A lone tryptophan marks the binding site on this globin domain-containing protein from Gammaproteobacteria, sitting in a loop between a helical surface and a set of strands. The binder is a 64-residue minibinder. All structures and changes in binding described here come from computation, not measurement.

Target sequence: MLSHDQEALIAATAPVVAEHLEAITRRFYPLMFERYPEVKVLFNEVHQQNGSQPRALAGAVLAYVQLRGNPARARAALDIVVSKHVSLNILPEHYPIVGECLMAAIGEVLGDALTPEIADAWGALYGELADLLIDLEDQRYREFECRPGGWRGARRFKIARTRQESAVIRSFVLEPDDGGPVAD

Starting binder: MELIVIDTDDNIKLFLRLPSGKIVPLIVADKNPSDFVEELTGEGSLVEIYYDFDDKRYYVRLVN

The binder's first and fourth strands pair with the target's backbone, around target Phe172 and Phe157 respectively, while a binder loop meets the helices. Throughout, substituted residues belong to the binder and their contact partners to the target.

## Variant 1

The substitutions are Leu18 to Lys, Glu39 to His and Tyr51 to Trp. Only Tyr51, on the fourth strand, has a steady partner, target Phe144. The resulting binder is predicted to be tighter than the starting design and becomes the running best. Trp51 covers both Phe144 and Arg147, and Lys18 meets Asp184. The broader ring and the positive charge near an acid may both help.

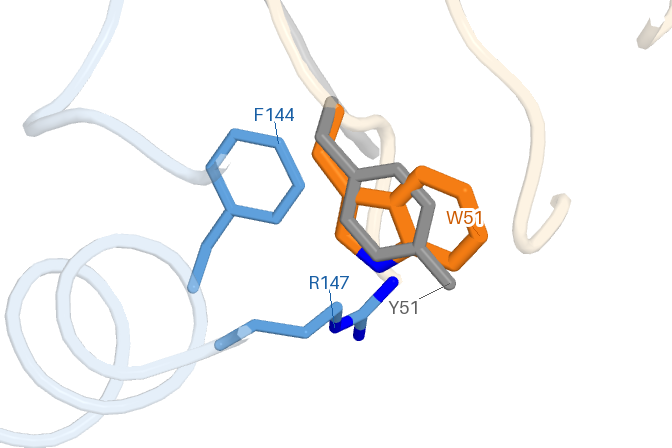
Tyr51 to Trp beside target Phe144 and Arg147, with the old side chain gray, the new one orange and target residues blue. Dashes in these pictures mark polar contacts in a single prediction; the text follows the consensus of the predictions, so the two can differ.

## Variant 2

Thr8 to Phe, Lys18 to His, Lys22 to His and Ser45 to Phe alter residues touching target Val168, Asp184, Asp184 again (faintly) and Ile159, respectively. Together they weaken the predicted interaction. Neither histidine reaches Asp184, Phe8 only grazes Val168, and Phe45 keeps just its backbone bond. Losing favorable charge near Asp184 may contribute.

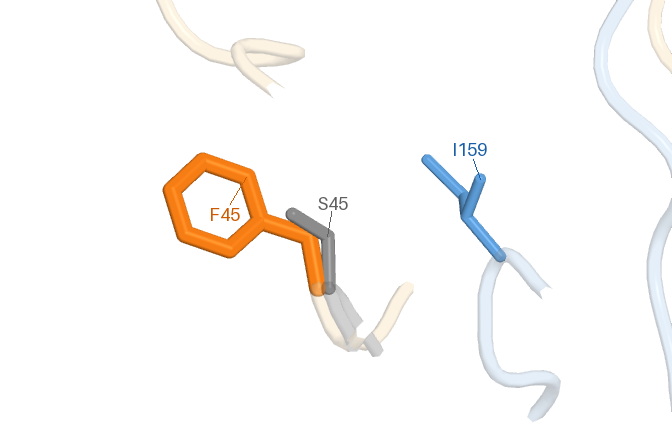
Ser45 to Phe beside target Ile159.

## Variant 3

Glu2 to Gln and Ile4 to Val affect first-strand contacts with target Val173 and Ser171. Ile49 to Ala and Tyr50 to Arg affect fourth-strand contacts with Trp151 and Phe157, and with Ser87 and Ala154. Should the binder carry all four, its affinity is expected to fall. Arg50 forms a salt bridge with target Glu45, but Ala49 no longer packs against Trp151, and Val4 makes only glancing contact. Lost nonpolar packing plausibly outweighs the new ion pair.

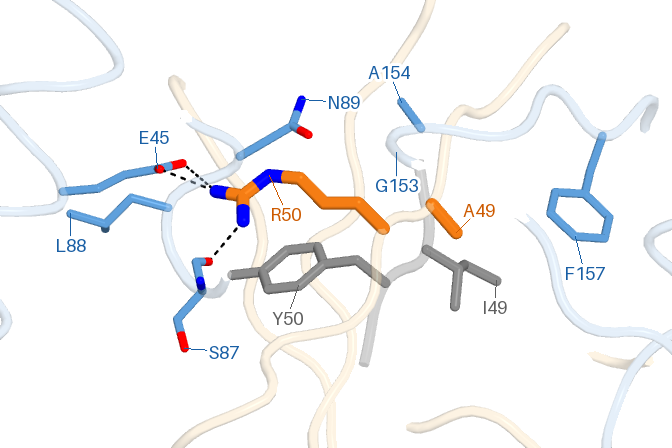
Ile49 to Ala and Tyr50 to Arg near target Glu45, Ser87, Ala154 and Phe157.

## Variant 4

His39 to Glu changes a helix residue without a steady partner, Gly44 to Ile a backbone partner of target Ile159, and Glu48 to Asp a residue touching Ala154 and Arg156. When these are introduced, predicted binding holds about steady, and the running best stands. Ile44 loses the backbone bond, while Asp48 preserves the salt bridge to Arg156, suggesting that a shorter acid can serve.

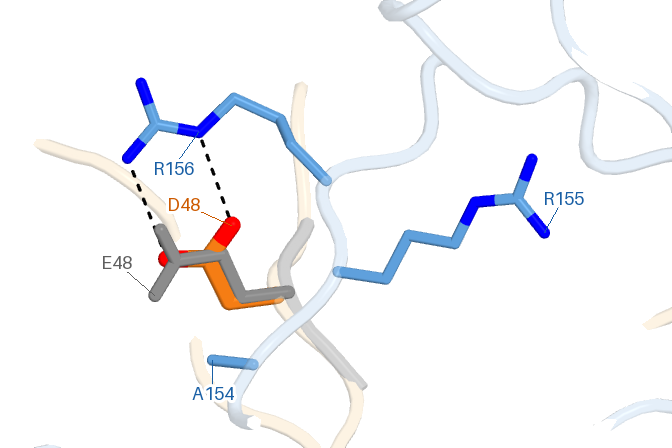
Glu48 to Asp beside target Ala154, Arg155 and Arg156.

## Variant 5

Ser20 to Asn, Glu43 to Tyr and Phe53 to Glu all fall in loops. Ser20 hydrogen-bonds to target Asp184, Glu43 touches Ala160, and Phe53 nestles among Val86, Arg140, Glu143 and Phe144. This binder is predicted to be far looser than the running best. Asn20 and Tyr43 keep their partners, but Glu53 has none. A carboxylate probably cannot replace a ring in this partly nonpolar, already acid-containing patch.

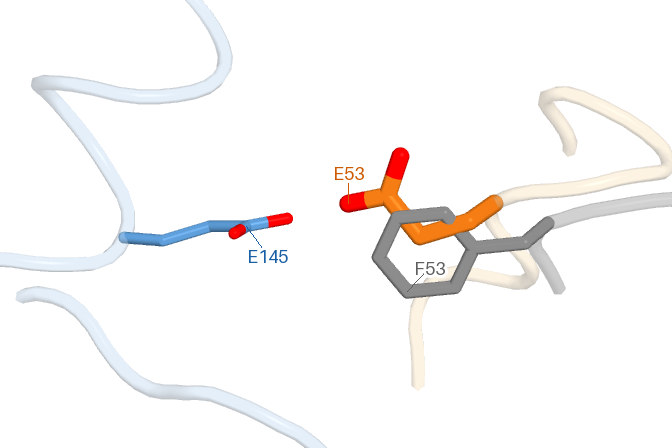
Phe53 to Glu near target Glu145, with the old binder laid onto the new pose.

## Variant 6

Val28 to Ser, Ala29 to Ser and Thr41 to Ser change loop residues lacking steady contacts, while Ser45 to Glu changes one that packs against and pairs with target Ile159. The set strengthens the predicted interaction and is carried forward. Glu45 retains only the backbone bond, the serines touch nothing steadily, and binder Leu46 regains contact with target Asp177. These contacts do not readily explain the gain.

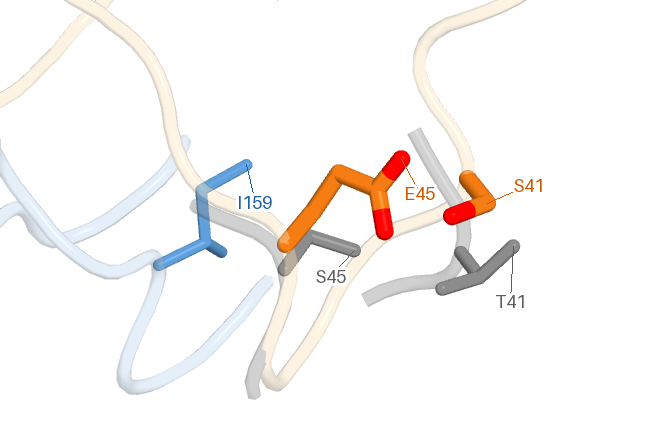
Ser45 to Glu and Thr41 to Ser, with target Ile159.

## Variant 7

The substitutions are Glu2 to Ile, Val37 to Ser, Leu46 to Arg and Glu48 to Asp. The old residues touch target Val173, Arg170 (faintly), Lys158 and Asp177, and Ala154 and Arg156, respectively. With these changes, affinity is predicted to fall. Ile2 shifts to Ser171, Ser37 hydrogen-bonds to Arg170, and Asp48 keeps its salt bridge. Arg46 pairs with Asp177 but lies close to Lys158, where repulsion may offset the benefit.

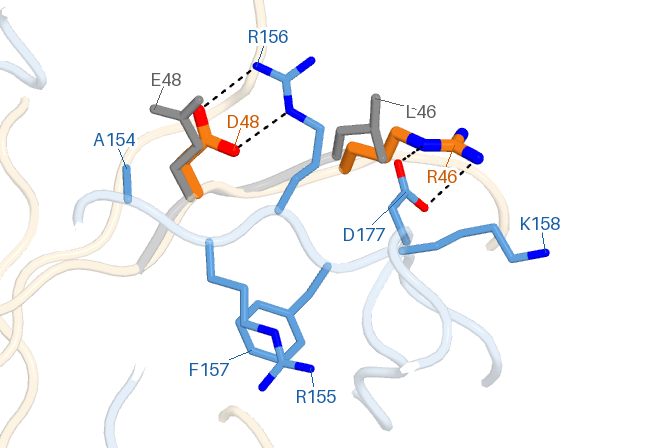
Leu46 to Arg and Glu48 to Asp near target Arg156, Lys158 and Asp177.

## Variant 8

Met1 to Ala, Glu43 to Arg, Glu45 to Tyr and Phe53 to Asn span the interface. Met1 packs against target Phe157 and Val182, Glu43 against Ala160 and Arg161, and Phe53 against the helices, while Glu45 pairs with Ile159. Predicted binding declines sharply. The binder cannot be placed reliably, so its new contacts are unknown. Removing two hydrophobic anchors is a plausible cause.

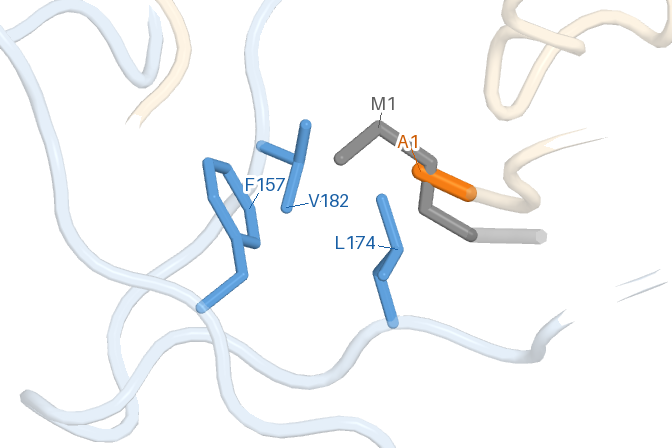
Met1 to Ala with target Phe157, Leu174 and Val182.

## Variant 9

Pro33 to Leu, Phe36 to Leu and Val37 to Tyr lie in the binder's helix, and only Val37 even brushes the target, at Arg170. The result is predicted to bind about as tightly as the running best, which is retained. Tyr37 rests on Arg170 and Phe172, but binder Val47 loses target Phe157, so the changes may cancel.

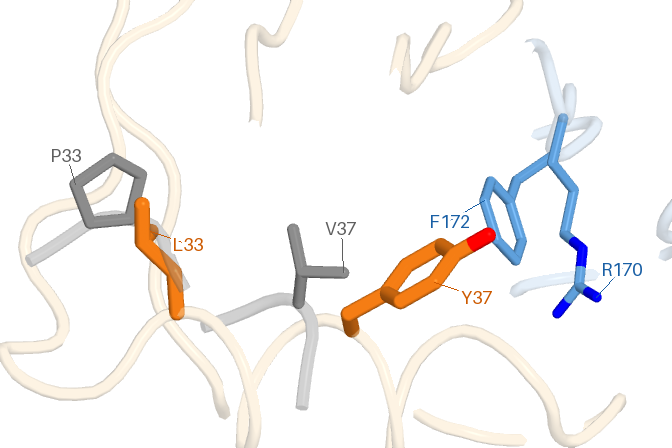
Val37 to Tyr and Pro33 to Leu, with target Arg170 and Phe172.

## Variant 10

Asp7 to Lys and Glu45 to Trp change backbone partners of target Val168 and Ile159. Lys18 to His and Pro19 to Glu change a residue grazing Asp184 and one resting on Val182. The combination greatly weakens the predicted interaction. Both backbone bonds survive, but His18 and Glu19 touch nothing steadily, and binder Ser20 loses its bonds to Asp184. Release of the target's C-terminal end may be responsible.

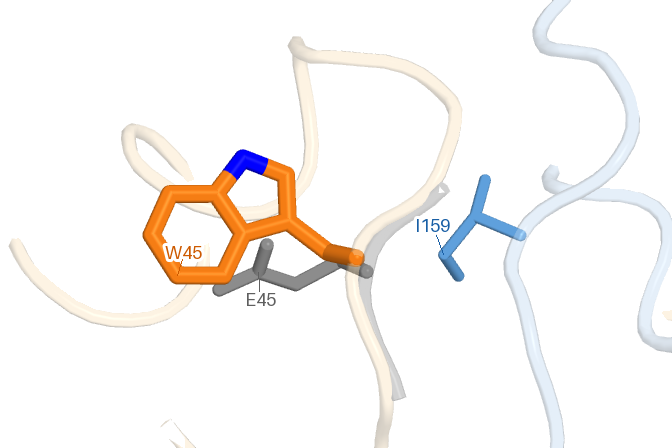
Glu45 to Trp beside target Ile159.

## Variant 11

Pro33 to Leu and Val37 to Tyr return with Ser34 to Lys. Of the old helix residues, only Val37 nears the target, at Arg170. Should the binder carry these, its affinity is expected to stay about level, and the running best is unchanged. Leu33 and Lys34 find no partner. Tyr37 again meets Arg170 and Phe172 while binder Val47 leaves Phe157, suggesting the same trade.

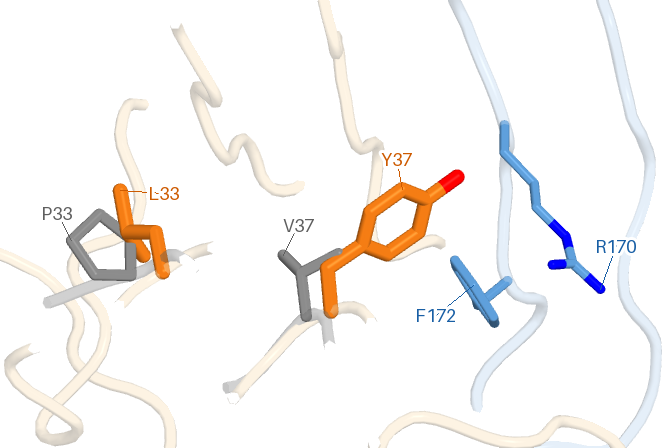
Val37 to Tyr and Pro33 to Leu near target Arg170 and Phe172.

## Variant 12

Val37 to Tyr, at the faint Arg170 contact, now accompanies Ser29 to Ala and Leu62 to Val, both at positions without steady partners. Predicted binding declines. Tyr37 packs as before, but binder Ile6 loses target Ile169, and binder Asp30 approaches the like-charged target Glu45. Since Tyr37 is tolerated elsewhere, its companions may be acting indirectly.

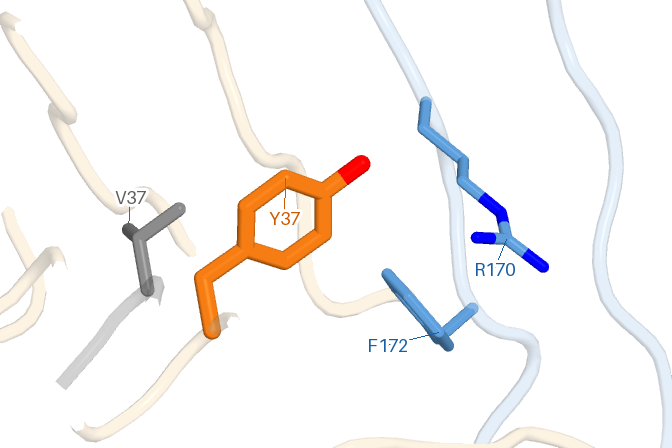
Val37 to Tyr with target Arg170 and Phe172.

## Variant 13

The substitutions are Leu3 to Phe, Glu48 to Leu and Trp51 to Tyr. Leu3 packs against target Phe172 and Leu174, Glu48 forms the Arg156 salt bridge, and Trp51 covers Phe144 and Arg147. This binder is predicted to be much looser. Leu48 cannot form the salt bridge, and Tyr51 has no steady contact. Phe3 reaches Ile159 as binder Leu40 loses it, hinting at crowding. Any of the three could contribute.

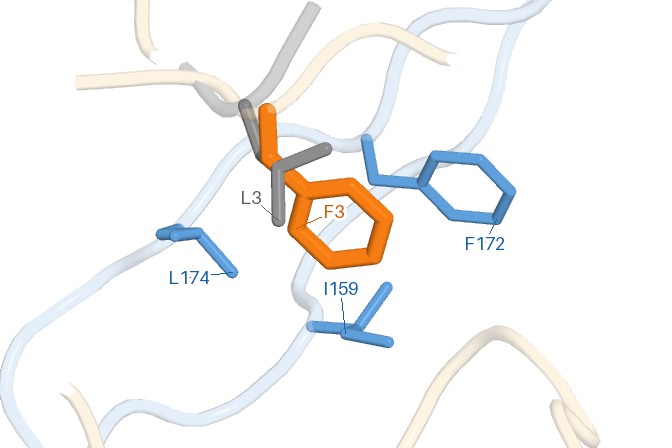
Leu3 to Phe among target Ile159, Phe172 and Leu174.

## Variant 14

Met1 to Ile and Val5 to Met change first-strand contacts with target Phe157 and Val182, and with Phe172. Gly44 to Leu changes a backbone partner of Ile159. These weaken the modelled interaction. Ile1 and Met5 keep their partners and add packing, whereas Leu44 and binder Leu40 both lose Ile159. Because variant 4 tolerates losing the bond at position 44, that loss alone is an unconvincing explanation.

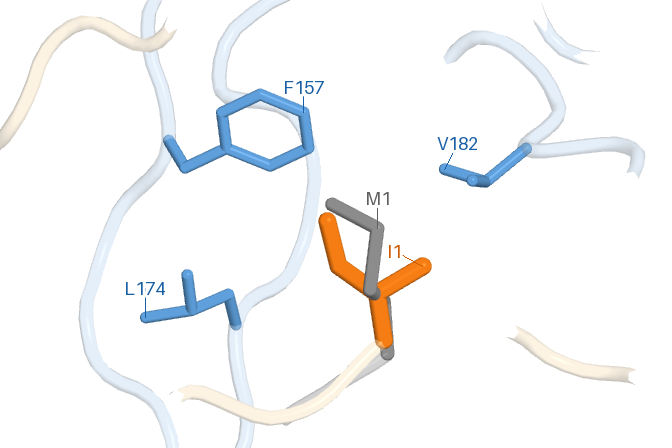
Met1 to Ile among target Phe157, Leu174 and Val182.

## Variant 15

The substitutions are Met1 to Trp, Val5 to Ala, Val37 to Ile and Tyr58 to Phe. The old residues touch target Phe157 and Val182, Phe172, Arg170 (faintly), and Phe144 and Trp151, respectively. With all four, affinity is expected to fall steeply. Phe58 keeps its partners and Ile37 reaches Phe172, but Trp1 trades Phe157 for Trp151, and Ala5 no longer packs on Phe172. Poorer first-strand packing is the likely cost.

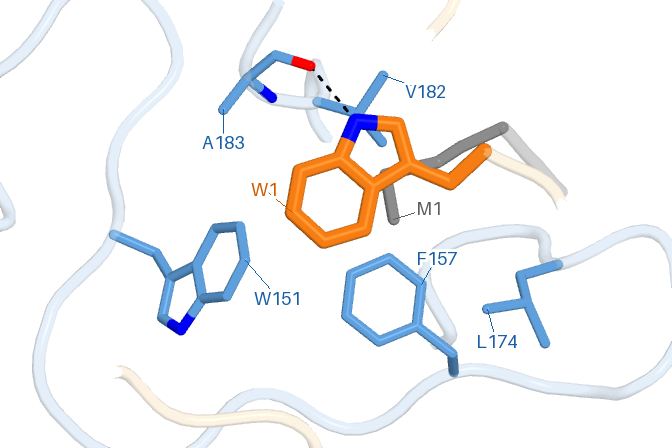
Met1 to Trp near target Trp151, Phe157, Val182 and Ala183.

## Variant 16

Leu3 to Pro alters a residue paired with target Phe172, Lys18 to Leu one grazing Asp184, and Tyr50 to Gln one resting on Ser87 and Ala154. When these are introduced, predicted binding declines markedly. Pro3 keeps its contacts, Leu18 touches Asp184, and Gln50 hydrogen-bonds to the Ser87 backbone. Proline lacks an amide hydrogen and may strain the strand, although the contacts do not establish this.

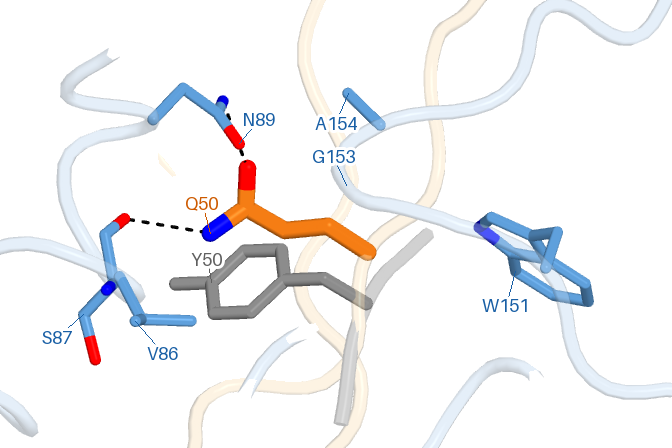
Tyr50 to Gln near target Ser87, Gly153 and Ala154.

## What the target favors

The overall best is variant 6, which combines the substitutions of variants 1 and 6. It has a confidently modelled interface and is predicted to bind more tightly than the starting design.

Final binder: MELIVIDTDDNIKLFLRKPSGKIVPLISSDKNPSDFVEHLSGEGELVEIYWDFDDKRYYVRLVN

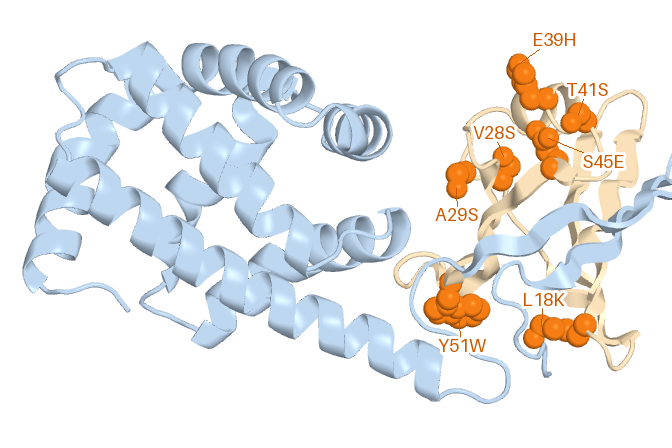
The final complex, with the target pale blue, the binder pale orange and side chains that differ from the start as orange spheres.

The predictions favor two backbone-paired strands whose hydrophobic side chains, binder Met1, Leu3, Val5, Val47 and Ile49, cover target Trp151, Phe157, Phe172 and Leu174. At the helices they favor aromatic rings, especially binder Phe53 and Trp51 against target Phe144. They also favor an acid at binder position 48 facing Arg156, and Lys18, Pro19 and Ser20 beside the target's C-terminal end.

Since substitutions come in groups, individual assignments remain inferences. The predictions argue against a polar residue at position 53, shrinking the hydrophobic anchors, bulky rings at positions 1 and 3, proline in the first strand, and arginine at position 46 beside target Lys158. Extra contact from the binder's helix brings no predicted gain.